# Mutating a nanobody against a Helcococcus ATPase domain

The target was a histidine kinase/HSP90-like ATPase domain-containing protein from Helcococcus.

Target sequence: MDNIKIDLPSNPQYLQMLRLSTASIANKVGFDIDKVEDVKVVVSEIFTYLLPDNDRILVNFDLSEKGLSICFVRNKIEKEEGLNDANFEIKKQILLYLSDDLQLEDEKITVIINKE

Starting nanobody, numbered sequentially: QVQLVESGGGLVQAGGSLRLSCAASGFTFDPFAMAWYRQAPGKEREWVAAIYISIGLIKYADSVKGRFTISRDNAKNTVYLQMNSLKPEDTAVYYCYVESDGLYWGQGTQVTVSA

Predicted structure:
Amino acid sequence: MDNIKIDLPSNPQYLQMLRLSTASIANKVGFDIDKVEDVKVVVSEIFTYLLPDNDRILVNFDLSEKGLSICFVRNKIEKEEGLNDANFEIKKQILLYLSDDLQLEDEKITVIINKE
Amino acid sequence: QVQLVESGGGLVQAGGSLRLSCAASGFTFDPFAMAWYRQAPGKEREWVAAIYISIGLIKYADSVKGRFTISRDNAKNTVYLQMNSLKPEDTAVYYCYVESDGLYWGQGTQVTVSA
């Protein structure tokens, strides 16, 4: 079981790098083309959600025969009112629609996506 | 460089319709998501509608479902927001938003709905 860590400055210009890395990782796990696109959207929505309130964004990928566990580490949580709840609610709905499990914690966001 | 050109805003009476357009160009990578947000005076900017291009998903805020329709013209790389049955509560500055090789916002277009 492989673990891959990607540590990025919290800057929009790195969104595409993260998406391409995610696609490569999802392909290695054996996701089909449609599922790879789902994973890329999931990663994009969490990355963009975390941009305003974090200096860095650390993403942990845990690869298994079942799929992916993707964990984003939060490093600044003191501004929990920085985004309006309605805007986060729609991102949460997208994440729940595309994933098998979503865990929202004070210090991290974890998404589990199985190959099925 | 990336350019987002919004148009179609204006003044309209309640019950009327407007169609917003956002022409997007200059991206290194094709957009994977395009959306409309709005901001009323004294309120936070809120999401209205989005197209997730790569997965073919369209979503709307509950407050506009059934009245607004988001659509896209791939040939012109343009996103539209058809707004029907407008209410005074829809009065806001509407912003085009694009996700691609970065995050991009338009300058905004004013929509005013009079009672």
């Amino acid at each position: 079981m492989d673990n891959i860590k990607i540590d990025l400055p919290s800057n929009p210009q790195y969104l595409q790098m993260l998406r391409l890395s995610t696609a490569s990782i999802a392909n290695k796990v054996g996701f089909d083309i449609d599922k790879v696109e789902d994973v890329k959207v999931v990663v994009s929505e969490i990355f963009t959600y975390l941009l305003p309130d974090n200096d860095r964004i650390l993403v942990n990928f845990d690869l298994s025969e079942k799929g992916l566990s993707i964990c984003f580490v939060r490093n600044k949580i003191e501004k929990e009112e920085g985004l309006n709840d309605a805007n986060f609610e729609i991102k949460k709905q997208i994440l729940l629609y595309l994933s098998d499990d979503l865990q929202l914690e004070d210090e991290k966001i974890t998404v589990i996506i199985n190959k099925e | 460089q990336v350019q987002l050109v919004e148009s179609g805003g204006g003044l309209v009476q309640a019950g009327g319709s407007l169609r917003l357009s956002c022409a997007a160009s200059g991206f290194t990578f094709d957009p994977f998501a395009m959306a409309w947000y709005r901001q009323a005076p004294g309120k936070e900017r809120e999401w209205v509608a989005a197209i997730y291009i790569s997965i073919g998903l369209i979503k709307y805020a509950d407050s506009v479902k059934g009245r607004f329709t988001i659509s896209r013209d791939n040939a012109k790389n343009t996103v539209y927001l058809q707004m029907n049955s407008l209410k005074p509560e829809d009065t806001a500055v509407y912003y085009c938003y694009v996700e691609s090789d970065g995050l991009y916002w338009g300058q905004g277009t004013q929509v005013t709905v009079s009672a």

The structures and outcomes described here are computed predictions, with no experimental test behind them.

1. The first candidate changed the nanobody's serine 54 to histidine, lysine 59 to isoleucine, glutamate 99 to lysine and serine 100 to tyrosine. Ser54 had hydrogen-bonded to target Glu37, Glu99 lay near the like-charged target Glu45, and the others made only glancing contacts. It ranked far below the starting design, which remained the reference. No reliable pose emerged to explain why.

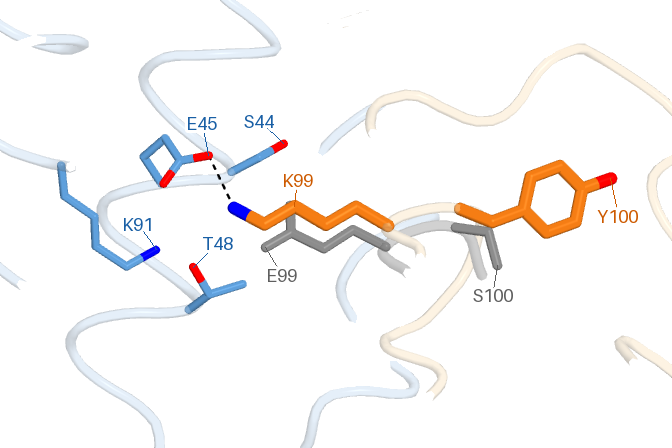
Glutamate 99 to lysine and serine 100 to tyrosine near target Ser44, Glu45, Thr48 and Lys91, with old side chains gray, new ones orange and target residues blue. Throughout, dashed lines are the polar contacts of just the one model drawn; the discussion ignores those that don't recur across predictions.

2. Next came phenylalanine 29 to tyrosine, phenylalanine 32 to aspartate, leucine 57 to asparagine and serine 100 to asparagine. The first three had rested against target Gln16, Arg19 and Tyr97, respectively. Predicted binding was greatly reduced. The complex could not be modelled with confidence, leaving the cause open.

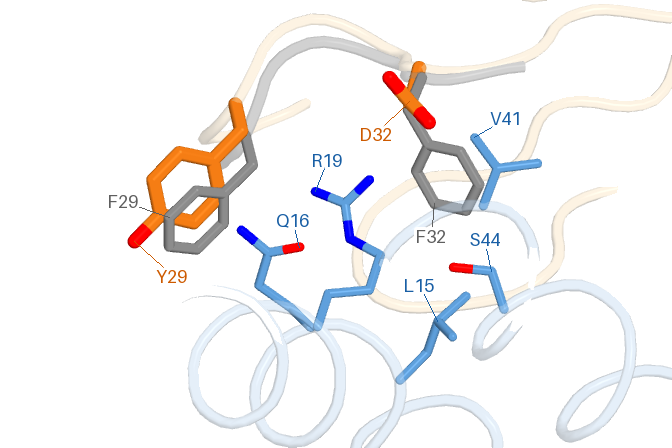
Phenylalanine 32 to aspartate and phenylalanine 29 to tyrosine, overlaid on the reference pose near target Gln16 and Arg19.

3. This candidate combined phenylalanine 29 to serine, phenylalanine 32 to histidine, glycine 56 to serine and lysine 59 to threonine. The CDR1 rings had covered target Gln16 and Arg19; in CDR2, Gly56 had no steady partner and Lys59 grazed target Ile94. It ranked higher and became the reference. His32 both packed against Arg19 and hydrogen-bonded to it, Thr59 settled against Ile94, and framework Trp47 gained target Lys91 and Ile94. Together these probably outweighed the weaker contact with Gln16.

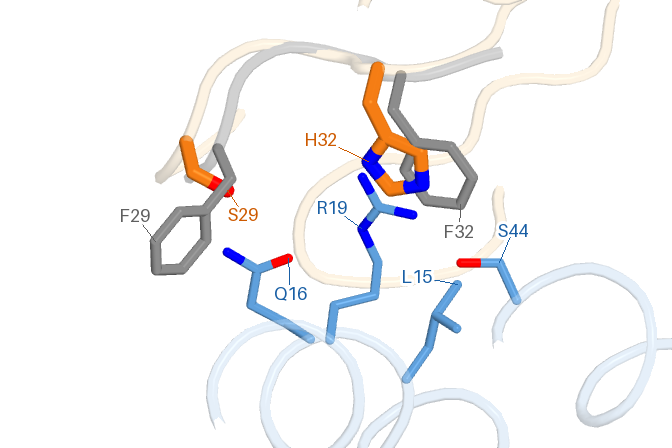
Phenylalanine 32 to histidine and phenylalanine 29 to serine beside target Leu15, Gln16, Arg19 and Ser44.

4. The mutations here were histidine 32 to proline, isoleucine 55 to arginine, serine 100 to threonine and aspartate 101 to leucine. His32 had engaged target Arg19, and Ile55 had lain against target Glu37, Asp38, Val41 and Leu98. The set was predicted to be very harmful, with no dependable pose. Proline may have distorted CDR1, or arginine may have suited the partly hydrophobic patch poorly.

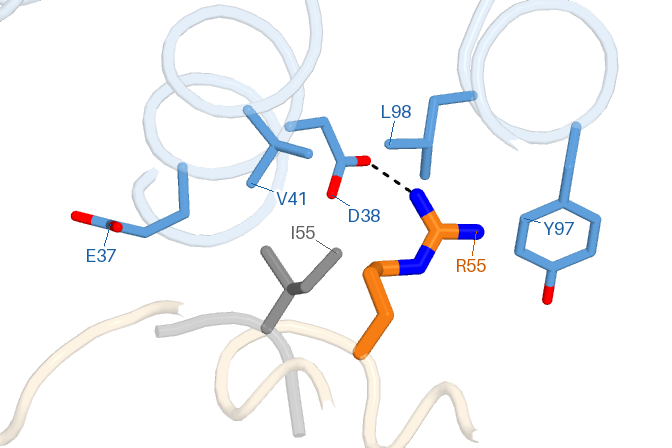
Isoleucine 55 to arginine among target Glu37, Asp38, Val41, Tyr97 and Leu98.

5. A single CDR3 mutation, glutamate 99 to tyrosine, removed the negative charge near target Glu45. The candidate ranked far lower. Without a trustworthy pose the reason was uncertain, though the ring may have been too bulky.

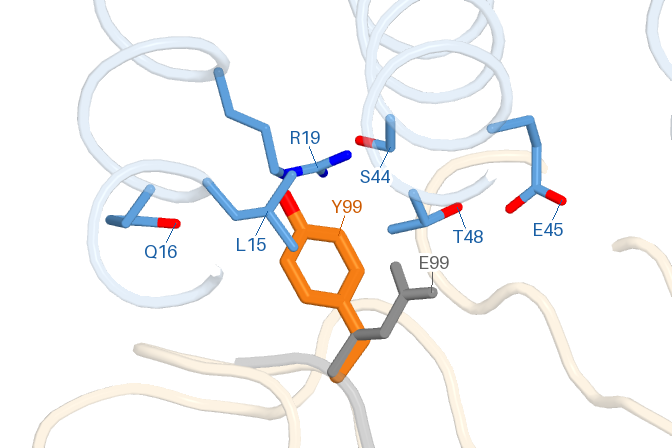
Glutamate 99 to tyrosine, overlaid on the reference pose near target Ser44, Glu45 and Thr48.

6. Histidine 32 to asparagine came with serine 54 to histidine, glutamate 99 to methionine and leucine 103 to valine. The old residues had faced target Arg19, Glu37, Glu45 and the Pro12/Leu15/Thr48 patch, respectively. Predicted binding was essentially unchanged, and the reference stayed. In a shifted pose, Asn32 hydrogen-bonded to target Arg19 and Glu37, His54 reached Asp34, and Met99 lay against Val41, Ser44 and Glu45. These gains were perhaps cancelled by losses: Val103 no longer packed against Pro12, nor Trp47 against Lys91 and Ile94.

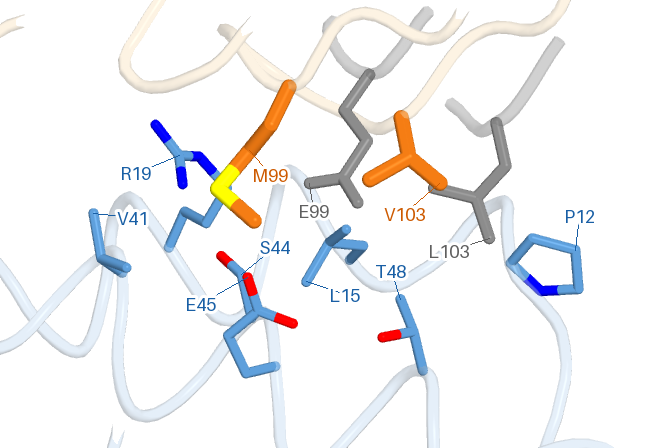
Glutamate 99 to methionine and leucine 103 to valine near target Pro12, Leu15, Val41, Glu45 and Thr48.

7. Three reversions, serine 29 to phenylalanine, histidine 32 to phenylalanine and threonine 59 to lysine, accompanied glutamate 99 to arginine. These positions had faced target Gln16, Arg19, Ile94 and Glu45. The candidate fell far below the reference. Arg99 formed a salt bridge with Glu45 but also approached the positive target Lys91. That repulsion may have contributed, along with the lost Arg19 hydrogen bond and Ile94 packing.

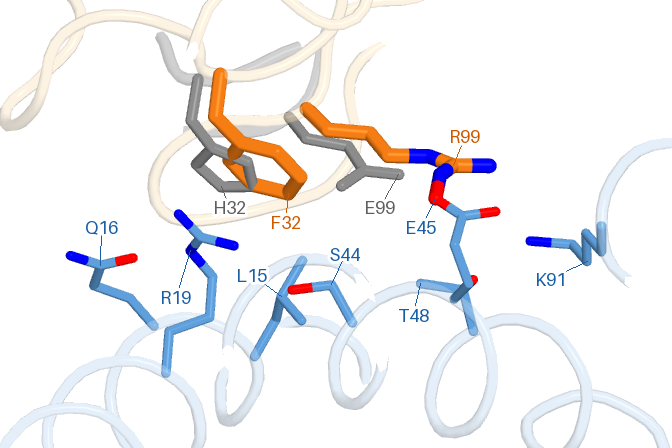
Glutamate 99 to arginine and histidine 32 to phenylalanine near target Arg19, Glu45 and Lys91.

8. Alanine 33 to glutamine lengthened a CDR1 side chain that had no steady contact with the target. Predicted binding improved, making this the new reference. Gln33 hydrogen-bonded to target Glu45, although Ser54 lost its hold on target Glu37 and Trp47 its packing on Ile94. A neutral amide probably suited the site because it could engage Glu45 without bringing a charge near Lys91.

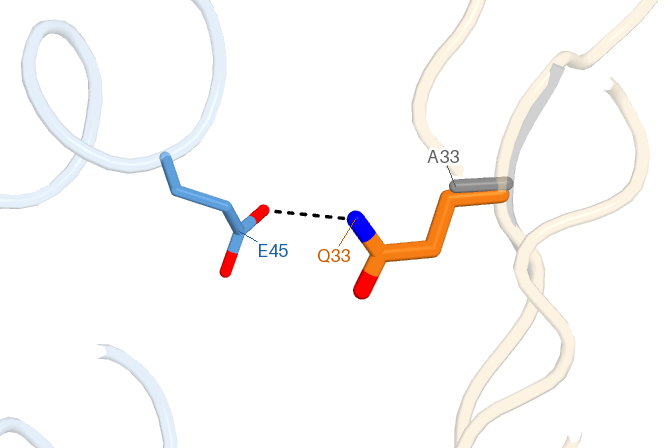
Alanine 33 to glutamine beside target Glu45.

9. Serine 29 to glutamate was joined by serine 100 to glycine, glycine 102 to isoleucine and leucine 103 to isoleucine. Leu103 had packed against target Pro12 and Thr48, while the others only brushed Gln16 or Pro12. The candidate ranked lower. Glu29 hydrogen-bonded to target Gln16, Ile102 met Pro12 and Gln13, and Ile103 kept the leucine's partners, so the contacts did not explain the drop.

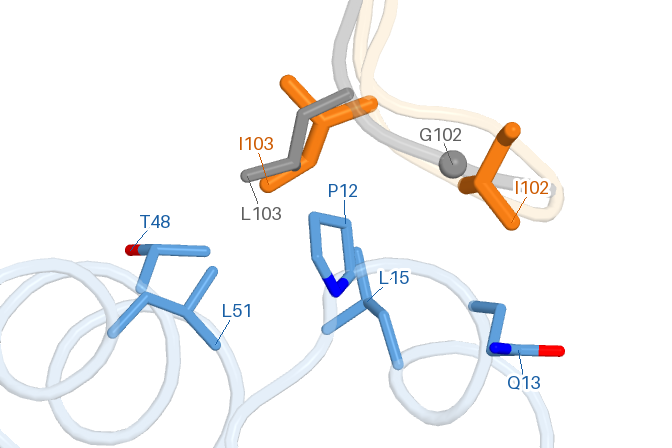
Leucine 103 to isoleucine and glycine 102 to isoleucine near target Pro12, Gln13 and Thr48.

10. This candidate carried tyrosine 52 to valine, serine 54 to glycine, tyrosine 97 to threonine and leucine 103 to phenylalanine. Tyr52 had hydrogen-bonded to target Glu45 while packing against Val41 and Ile94, and Leu103 had covered Pro12 and Thr48; the other two were marginal. Predicted binding dropped sharply. Val52 no longer reached Glu45, Phe103 found no steady partner, and Trp47 lost its backbone hydrogen bond to target Asn87. Any of these could have mattered.

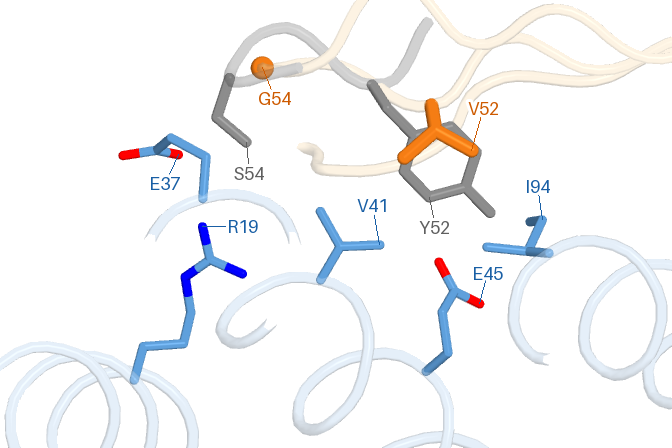
Tyrosine 52 to valine and serine 54 to glycine near target Glu37, Val41, Glu45 and Ile94.

11. Histidine 32 to tyrosine was combined with serine 29 to phenylalanine, serine 56 to glycine and threonine 59 to lysine. His32 had rested on target Arg19 and Thr59 on Ile94, with the serines making little or no contact. The combination was predicted to be harmful. Tyr32 packed against target Arg19 and Ser44, Phe29 regained Gln16 and Lys59 kept Ile94, but Trp47 lost Lys91, hinting at a less favorable overall fit.

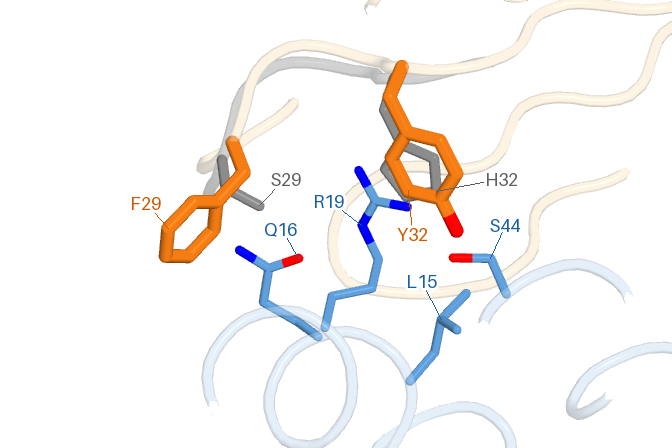
Histidine 32 to tyrosine and serine 29 to phenylalanine beside target Gln16, Arg19 and Ser44.

12. Serine 54 to phenylalanine and isoleucine 55 to alanine came with glutamate 99 to lysine and leucine 103 to methionine. Ile55 had packed against target Glu37, Val41 and Leu98, Leu103 against Pro12 and Thr48, and Glu99 still neighbored Glu45. The candidate ranked far lower. No convincing pose was found, though stripping the Ile55 packing and introducing Lys99 were both plausible causes.

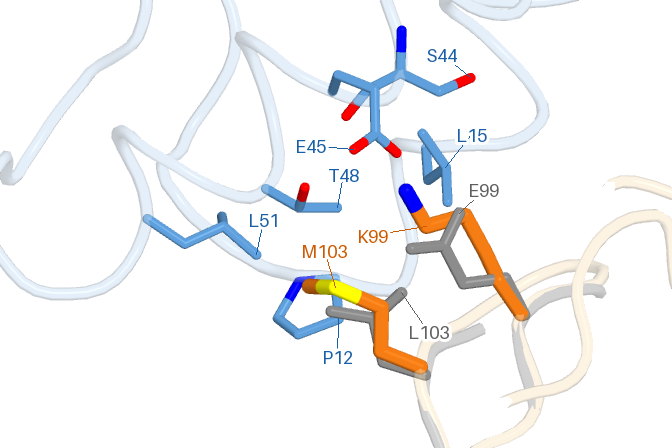
Glutamate 99 to lysine and leucine 103 to methionine, overlaid on the reference pose near target Pro12, Glu45 and Thr48.

13. Aspartate 101 to leucine altered a CDR3 residue that only skimmed target Pro12, Gln13 and Gln16. Predicted binding was reduced. Leu101 did pack against Gln16, but this polar edge probably offered little reward for a hydrophobic side chain.

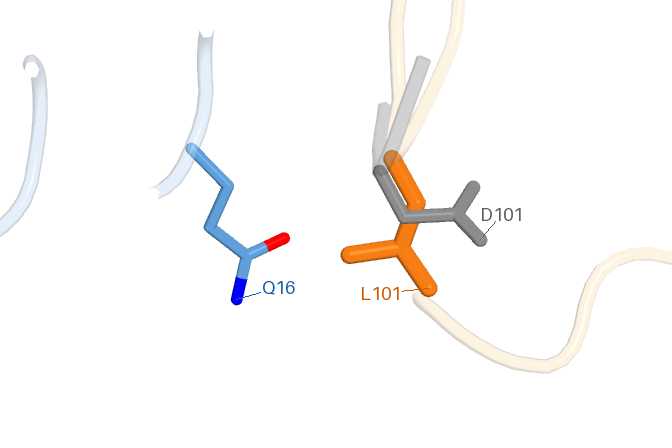
Aspartate 101 to leucine beside target Gln16.

14. The next set was serine 29 to asparagine, glutamine 33 to arginine, leucine 57 to tyrosine and leucine 103 to glutamine. Gln33 had hydrogen-bonded to target Glu45, Leu57 had touched target Tyr97, and Leu103 had covered Pro12 and Thr48. It ranked below the reference. Arg33 made a salt bridge with Glu45 but neared target Lys91, a possible repulsion. Tyr57 added contact with Ile94 as Thr59 lost it, and Gln103 gave up Thr48.

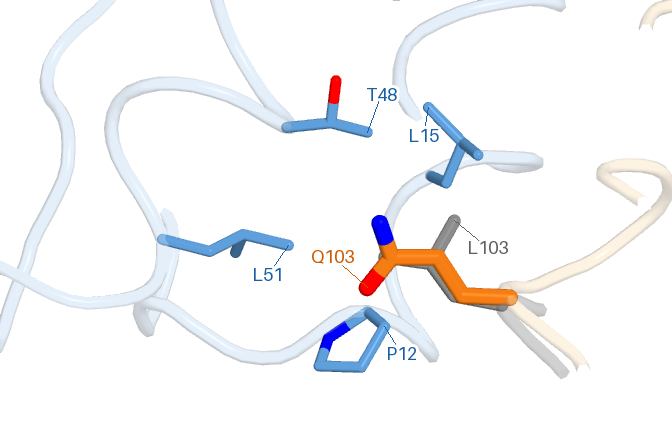
Leucine 103 to glutamine near target Pro12, Leu15, Thr48 and Leu51.

15. Glutamine 33 to arginine returned with serine 29 to threonine, histidine 32 to phenylalanine and leucine 57 to glycine. The old residues had faced target Glu45, Gln16, Arg19 and Tyr97, respectively. The effect was predicted to be strongly harmful. Arg33 again sat between Glu45 and Lys91, Gly57 made no steady contact, and Trp47 lost Lys91. These changes probably outweighed Ser54's restored hydrogen bond to target Glu37.

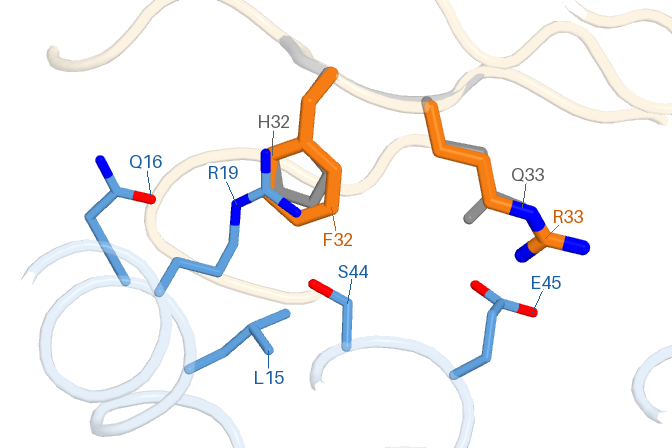
Histidine 32 to phenylalanine and glutamine 33 to arginine near target Leu15, Arg19 and Glu45.

16. Histidine 32 to tyrosine, on its own, enlarged the ring resting on target Arg19. The candidate ranked lower. Tyr32 kept that contact, but Trp47 lost its packing against target Lys91, as in candidate 11, suggesting that the larger ring subtly altered how the nanobody sat.

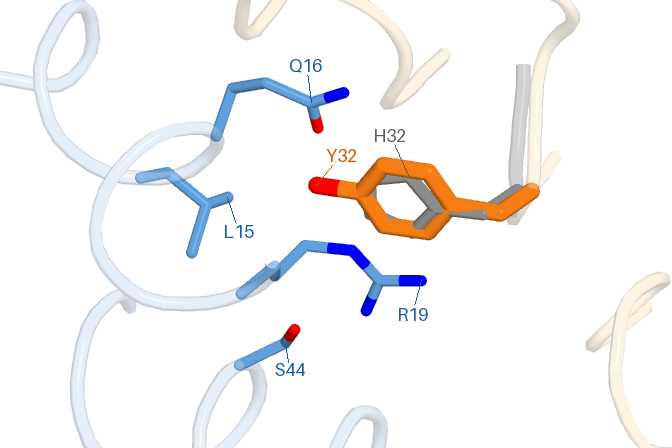
Histidine 32 to tyrosine beside target Leu15, Gln16, Arg19 and Ser44.

The best design was candidate 8, which carried Ser29, His32, Gln33, Ser56 and Thr59. It ranked far above the start, with a confidently predicted interface.

Final sequence: QVQLVESGGGLVQAGGSLRLSCAASGFTSDPHQMAWYRQAPGKEREWVAAIYISISLITYADSVKGRFTISRDNAKNTVYLQMNSLKPEDTAVYYCYVESDGLYWGQGTQVTVSA

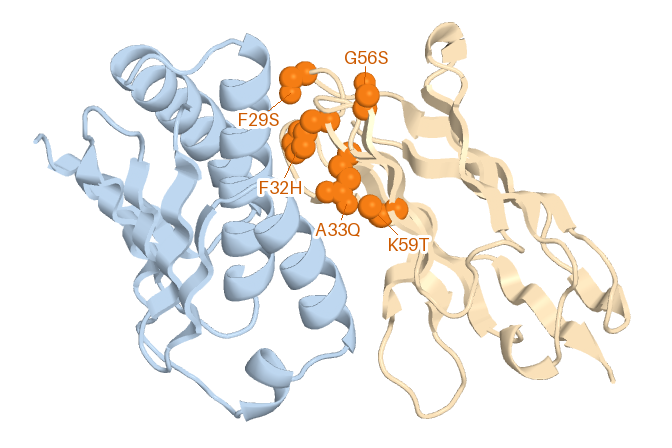
The final complex, with the target pale blue, the nanobody pale orange and side chains that differ from the start as orange spheres.

Against this largely helical surface, the predictions favored neutral hydrogen bonding to target Glu45 from the nanobody's Gln33 and Tyr52, and a compact polar residue such as His32 against target Arg19. Around that center, the preferred design packed Ile55 against target Val41 and Leu98, Leu57 against Tyr97, Thr59 against Ile94, and Leu103 against Pro12 and Thr48, although none of these positions was varied alone. Framework Arg45 and Trp47 made backbone hydrogen bonds to target Asn87, and Trp47 also packed against Ile90 and Lys91.

The predictions disfavored tyrosine at nanobody positions 32 and 99 and leucine at 101. Every candidate with a positive charge at 33 or 99 also ranked lower, always alongside other mutations, possibly because target Lys91 lies near Glu45. Nanobody Glu99 remained close to Glu45 despite their like charges, and methionine was the only replacement tolerated, within a set of mutations that shifted the pose.